# Mutations in a nanobody designed against a G-type lysozyme inhibitor

The target was a G-type lysozyme inhibitor from Pseudomonadota.

Target sequence: MKPSAFLCAALLFAGLGSLHAEGVRKAIQFPKGQSSATLAASVVRGETDRYDITANAGQTMTVSISSKEENAAFTIYQPGYKSVVDDGVPTITGPTLAGAGEGEDAMKWEGPLPASGKYLIEVGGTRGSASYKLTVTIK

Starting nanobody (both chains numbered sequentially): QVQLQESGGGLVQAGGSLRLSCAASGNIRSFRFMGWYRQAPGKEREFVAGILQFGEYYADSVKGRFTISRDNAKNTVYLQMNSLKPEDTAVYYCAAIPYGSLPKYWGQGTQVTVSS

All structures and binding outcomes are computational predictions, untested by experiment.

## 1. Y57->H and K104->L

Y57 in CDR2 grazed target G46 and P90, while K104 in CDR3 formed salt bridges with target D86 and D87. The variant was predicted to bind about as tightly as the starting design, which remained the current lead. In a shifted pose, H57 met target L19 and hydrogen-bonded to the G46 backbone, while L104 lay against D87 and made a backbone hydrogen bond to D86. These contacts may have offset the lost salt bridges.

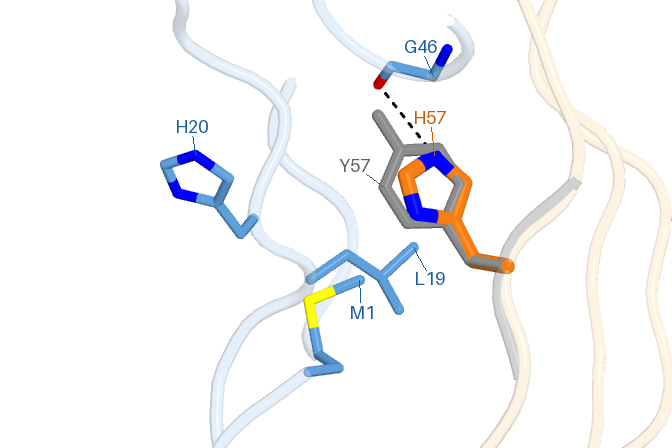
Y57->H near target L19, H20 and G46, with the old binder overlaid on the new pose (old side chain gray, new orange, target residues blue). Only one of the repeated predictions is pictured each time, with dashes for its possible hydrogen bonds; some don't hold up in repeat predictions, and the text doesn't count them.

## 2. Y57->E and Y99->R

Y57 had only marginal contact with target G46 and P90, and Y99 in CDR3 rested against target E102 and G103. The variant behaved as a weaker binder in the model and was dropped. It could not be placed reliably, so contacts offered no explanation, although arginine might have seemed a natural partner for E102.

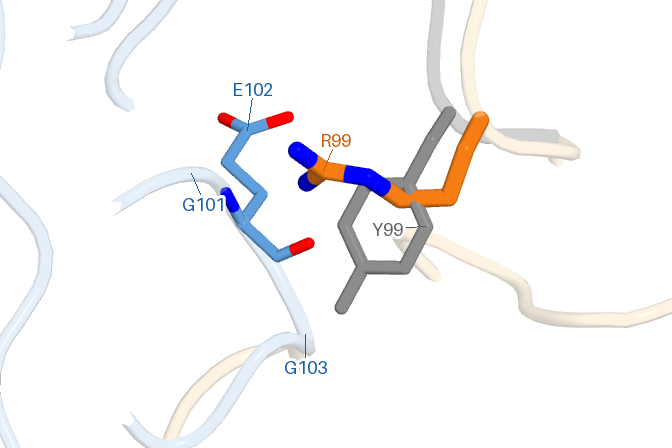
Y99->R near target G101, E102 and G103, overlaid on the earlier pose.

## 3. G55->S

G55 in CDR2 brushed target G46. The mutation helped predicted binding, and this variant became the current lead. S55 only skimmed target G46, E47 and T48, but its neighbors adjusted: Q53 gained a hydrogen bond to target T75, F54 reached target F74, and the backbone hydrogen bond with target G46 passed from F54 to E56. Serine, being less flexible than glycine, may have favored a better-fitting loop shape.

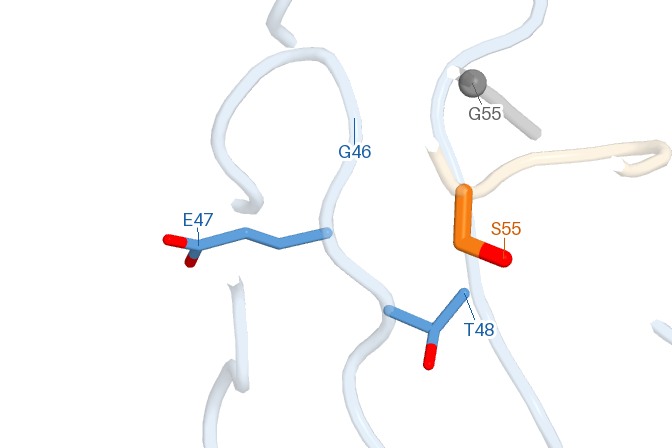
G55->S beside target G46, E47 and T48.

## 4. Y99->L and K104->R

Y99 lay against target E102, and K104 paired with target D86 and D87. Following these mutations, the binder was predicted to bind more tightly, and it became the current lead. Both new side chains kept those partners. Elsewhere, binder R29 gained a salt bridge with target D105, R32 reached target T93, and Q53 met target E102. The benefit may have come from this broader fit, but neither mutation could be credited alone.

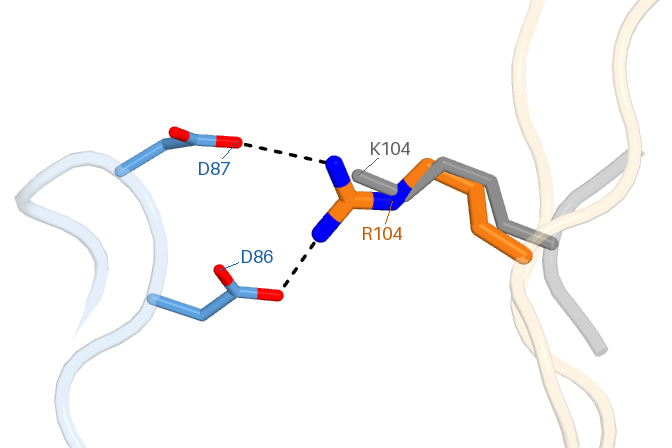
K104->R beside target D86 and D87.

## 5. Q53->D and S55->P

In CDR2, Q53 hydrogen-bonded to target T75, D105 and the G103 backbone and also touched E102. S55 grazed target A21, G46 and T48. The variant behaved as a severely compromised binder in the model and was discarded. No dependable pose emerged. Aspartate may have been repelled by the acidic target loop, or proline may have distorted CDR2.

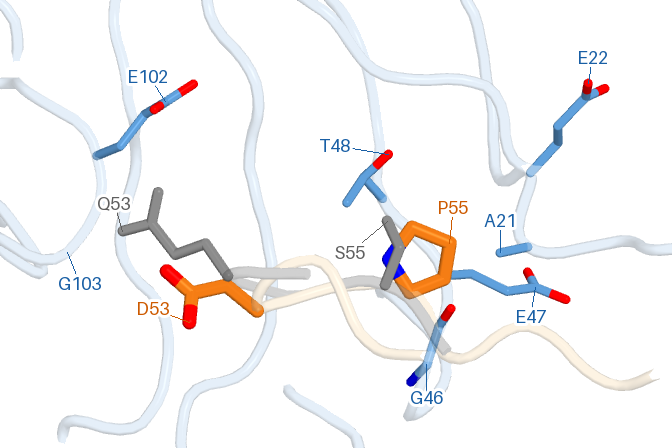
Q53->D and S55->P near target G46, T48, E102 and G103, overlaid on the earlier pose.

## 6. F54->L and E56->S

In CDR2, F54 nestled among target T48, A73, F74, V123 and G124. E56 formed a salt bridge with target R45 and a backbone hydrogen bond with G46. The mutations greatly hurt predicted binding and were not kept. L54 touched only target G124, and S56 retained only the backbone bond. Poorer filling of the largely nonpolar patch and loss of the charge pair were both plausible causes.

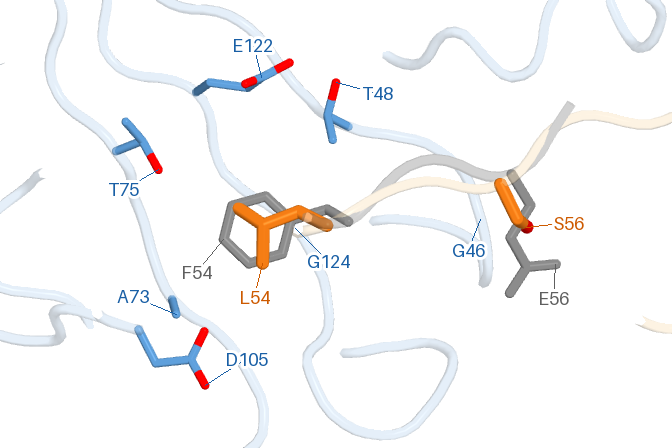
F54->L and E56->S near target G46, T48, A73 and G124.

## 7. M34->T

M34 in CDR1 had no persistent contact with the target. Following this mutation, the binder was expected to bind far less tightly, and the current lead stood. T34 also stayed clear of the target, and small contact changes at binder R32 and Y57 did not explain so large a loss. This position usually faces a nanobody's core, where a shorter, more polar side chain might support the loops poorly.

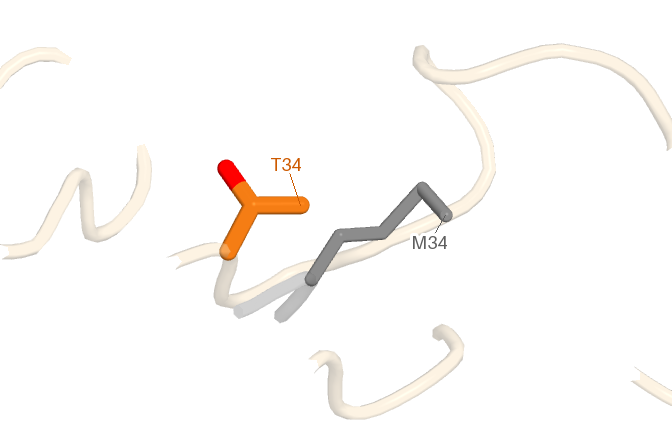
M34->T, with no target residue close enough to be drawn.

## 8. F54->L and E56->R

F54 covered the target patch around A73 and G124, and E56 paired with target R45. The variant behaved as a much weaker binder in the model and was set aside. Its position on the target was uncertain. Arginine would bring a like charge toward target R45, possibly compounding the loss of the aromatic ring.

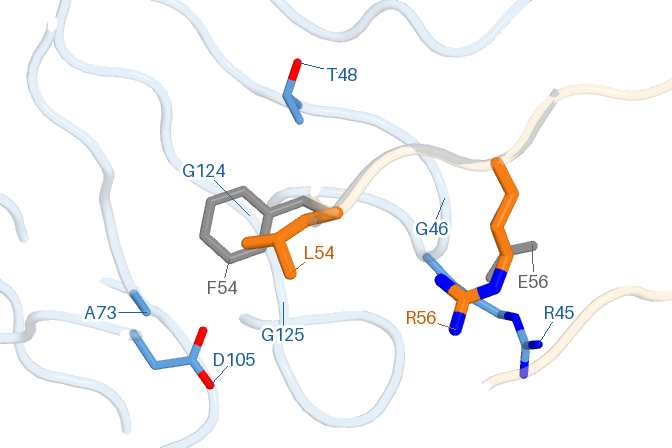
F54->L and E56->R near target R45, T48, A73 and G124, overlaid on the earlier pose.

## 9. Y57->F and Y58->E

Y57 lay against target L19, A21, V89 and P90, while its CDR2 neighbor Y58 had no lasting target contact. The mutations sharply reduced predicted binding and were dropped. F57 kept only target A21 and P90, E58 found no partner, and binder F54 lost target F74. Either the missing hydroxyl or the new charge could have unsettled CDR2.

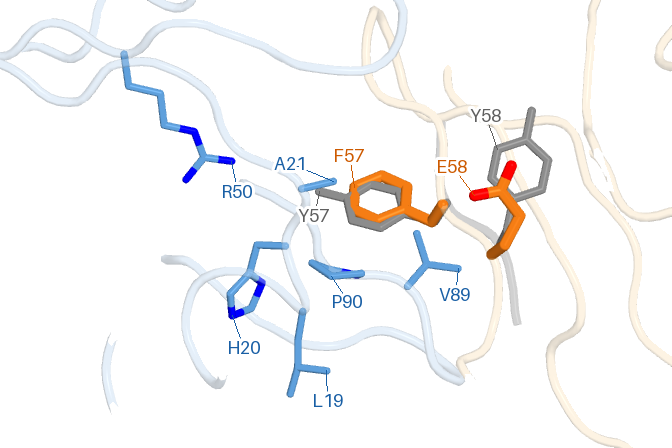
Y57->F and Y58->E near target L19, A21, V89 and P90.

## 10. L52->R

L52 in CDR2 lightly touched target V89, P90 and T91. With arginine there, the binder was predicted to bind less tightly, so leucine stayed. R52 lay against target T91 and hydrogen-bonded to it, but binder R32 lost target T93. The new bond may not have repaid the cost of placing a bulky charge beside a mostly nonpolar strand.

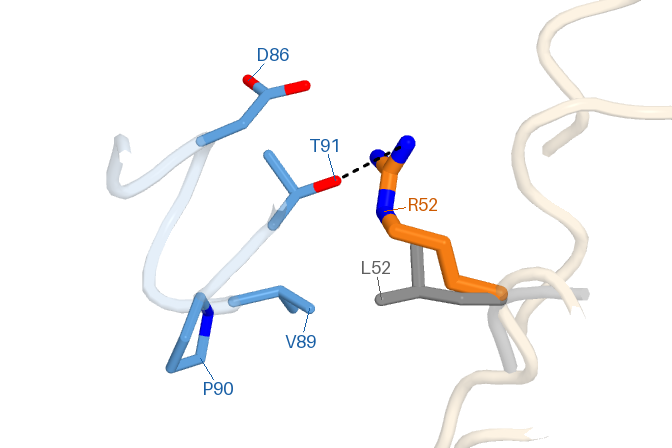
L52->R near target D86, V89, P90 and T91.

## 11. R32->Y and F54->N

R32 in CDR1 touched target T91 and T93 and formed a salt bridge with E102. F54 occupied its patch around target A73. The variant behaved as a far poorer binder in the model and was discarded. No binding mode was well supported. Tyrosine could not replace the charge pair, and small, polar asparagine probably suited the patch poorly, but their effects could not be separated.

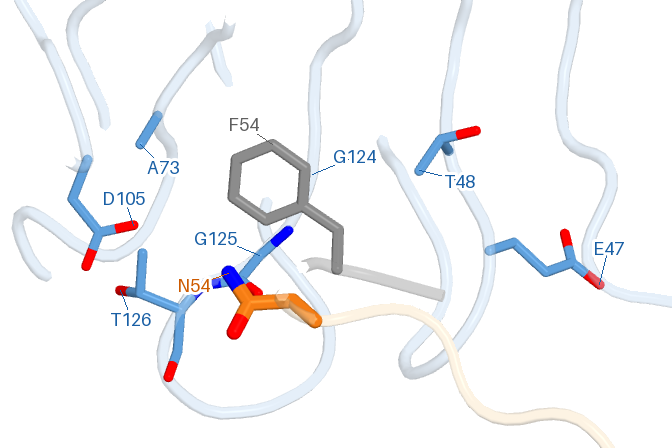
F54->N near target T48, A73 and G124, overlaid on the earlier pose.

## 12. R29->Q and Y57->R

R29 in CDR1 formed a salt bridge with target D105, and Y57 contacted target L19, A21, V89 and P90. The mutations hurt predicted binding considerably and were not retained. Q29 made no stable contact. R57 kept target P90 and paired with E22, but sat close to the like charge of target R50. Repulsion, reduced packing and the lost D105 bridge may all have contributed.

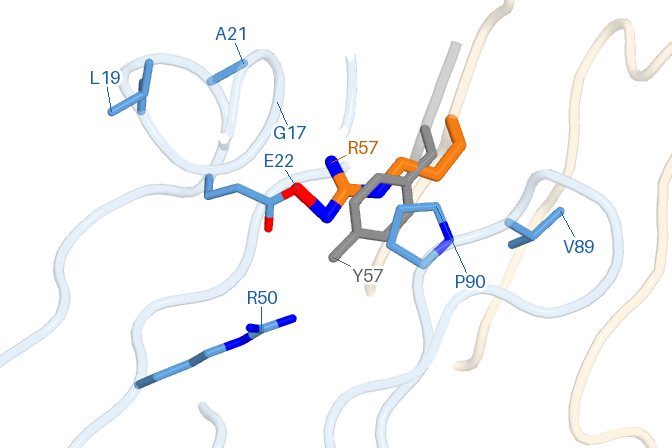
Y57->R near target A21, E22, R50 and P90.

## 13. G100->S and R104->K

G100 in CDR3 had no sustained target contact, and R104 paired with target D86 and D87. Following these mutations, the binder was predicted to bind more tightly, and it became the current lead. S100 remained off the target and the restored lysine kept both salt bridges, so contacts did not explain the gain. Serine may have steadied CDR3, but its effect was not isolated.

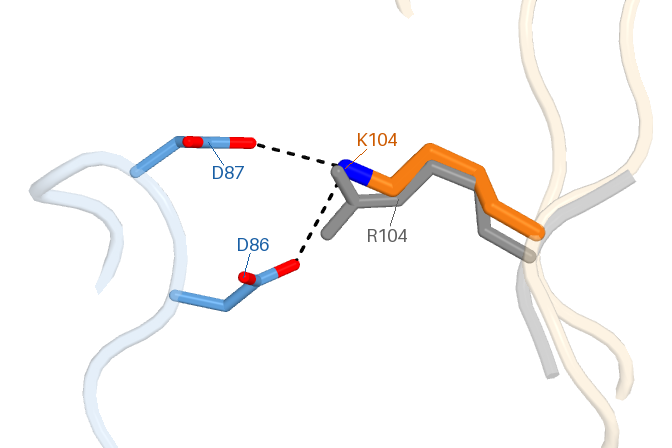
R104->K beside target D86 and D87.

## 14. Y57->V

Y57 rested against target A21, V89 and P90. The variant behaved as a weaker binder in the model, and tyrosine was kept. V57 reached only target P90, while binder R32 lost target T93 and F54 lost target V123. Valine was probably too short to span the surface that the ring had covered.

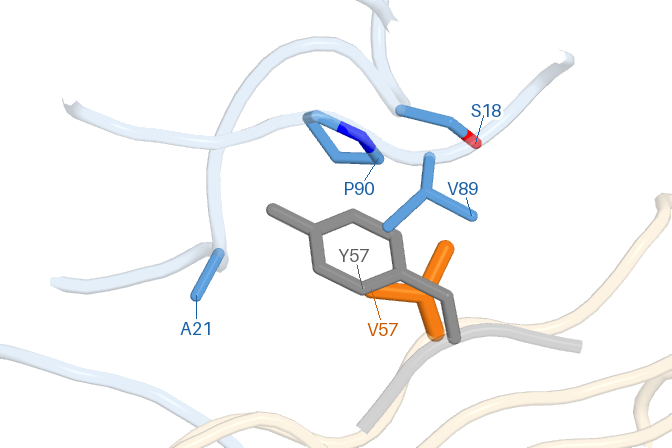
Y57->V near target A21, V89 and P90.

## 15. F54->T

F54 contacted target T48, A73, F74, V123 and G124. The mutation severely hurt predicted binding and was not kept. The model found no convincing placement. Together with the leucine and asparagine variants, this single change suggested that the patch needs a large nonpolar side chain.

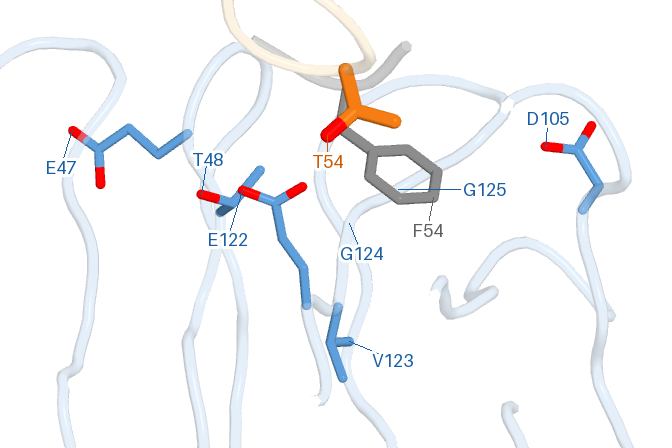
F54->T near target T48, V123 and G124, overlaid on the earlier pose.

## Final design and target preferences

Variant 13 was the best overall, carrying G55->S, Y99->L and G100->S relative to the start. It was predicted to bind far better than the starting nanobody, with a confidently modelled interface.

Final sequence: QVQLQESGGGLVQAGGSLRLSCAASGNIRSFRFMGWYRQAPGKEREFVAGILQFSEYYADSVKGRFTISRDNAKNTVYLQMNSLKPEDTAVYYCAAIPLSSLPKYWGQGTQVTVSS

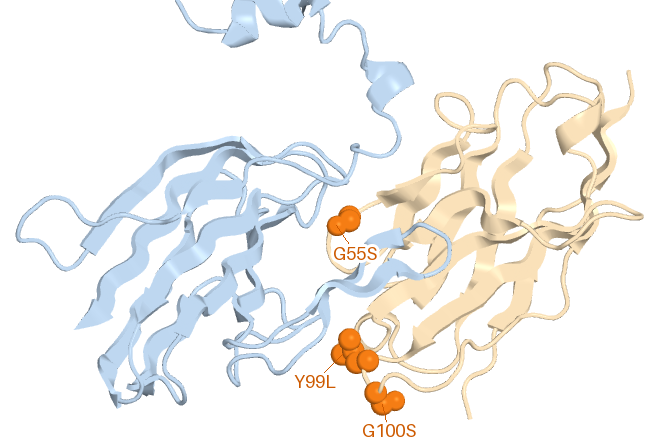
The final complex, with the target pale blue, the binder pale orange and side chains that differ from the start as orange spheres.

The predictions favored an interface centered on CDR2. Binder F54 supplied a large aromatic ring for the target patch around A73, F74 and V123, and Y57 spanned target A21, V89 and P90. Around them, the preferred residues were nonpolar L52 beside target T91, neutral Q53 hydrogen-bonding to target T75, and serine over glycine at 55. Framework F47 and Y37, never varied, met target V89 and D87, respectively.

The best design also matched charges: binder R29 with target D105, R32 with target E102, K104 with target D86 and D87, and E56 with target R45. Support for these pairs came only from combined mutations, and leucine at 104 was tolerated alongside H57. L99 and S100 likewise arrived with other changes.

The clearest things to avoid, according to the predictions, were a small side chain at binder position 54 or 57, arginine at 52, and threonine in place of M34, even though that residue made no steady target contact.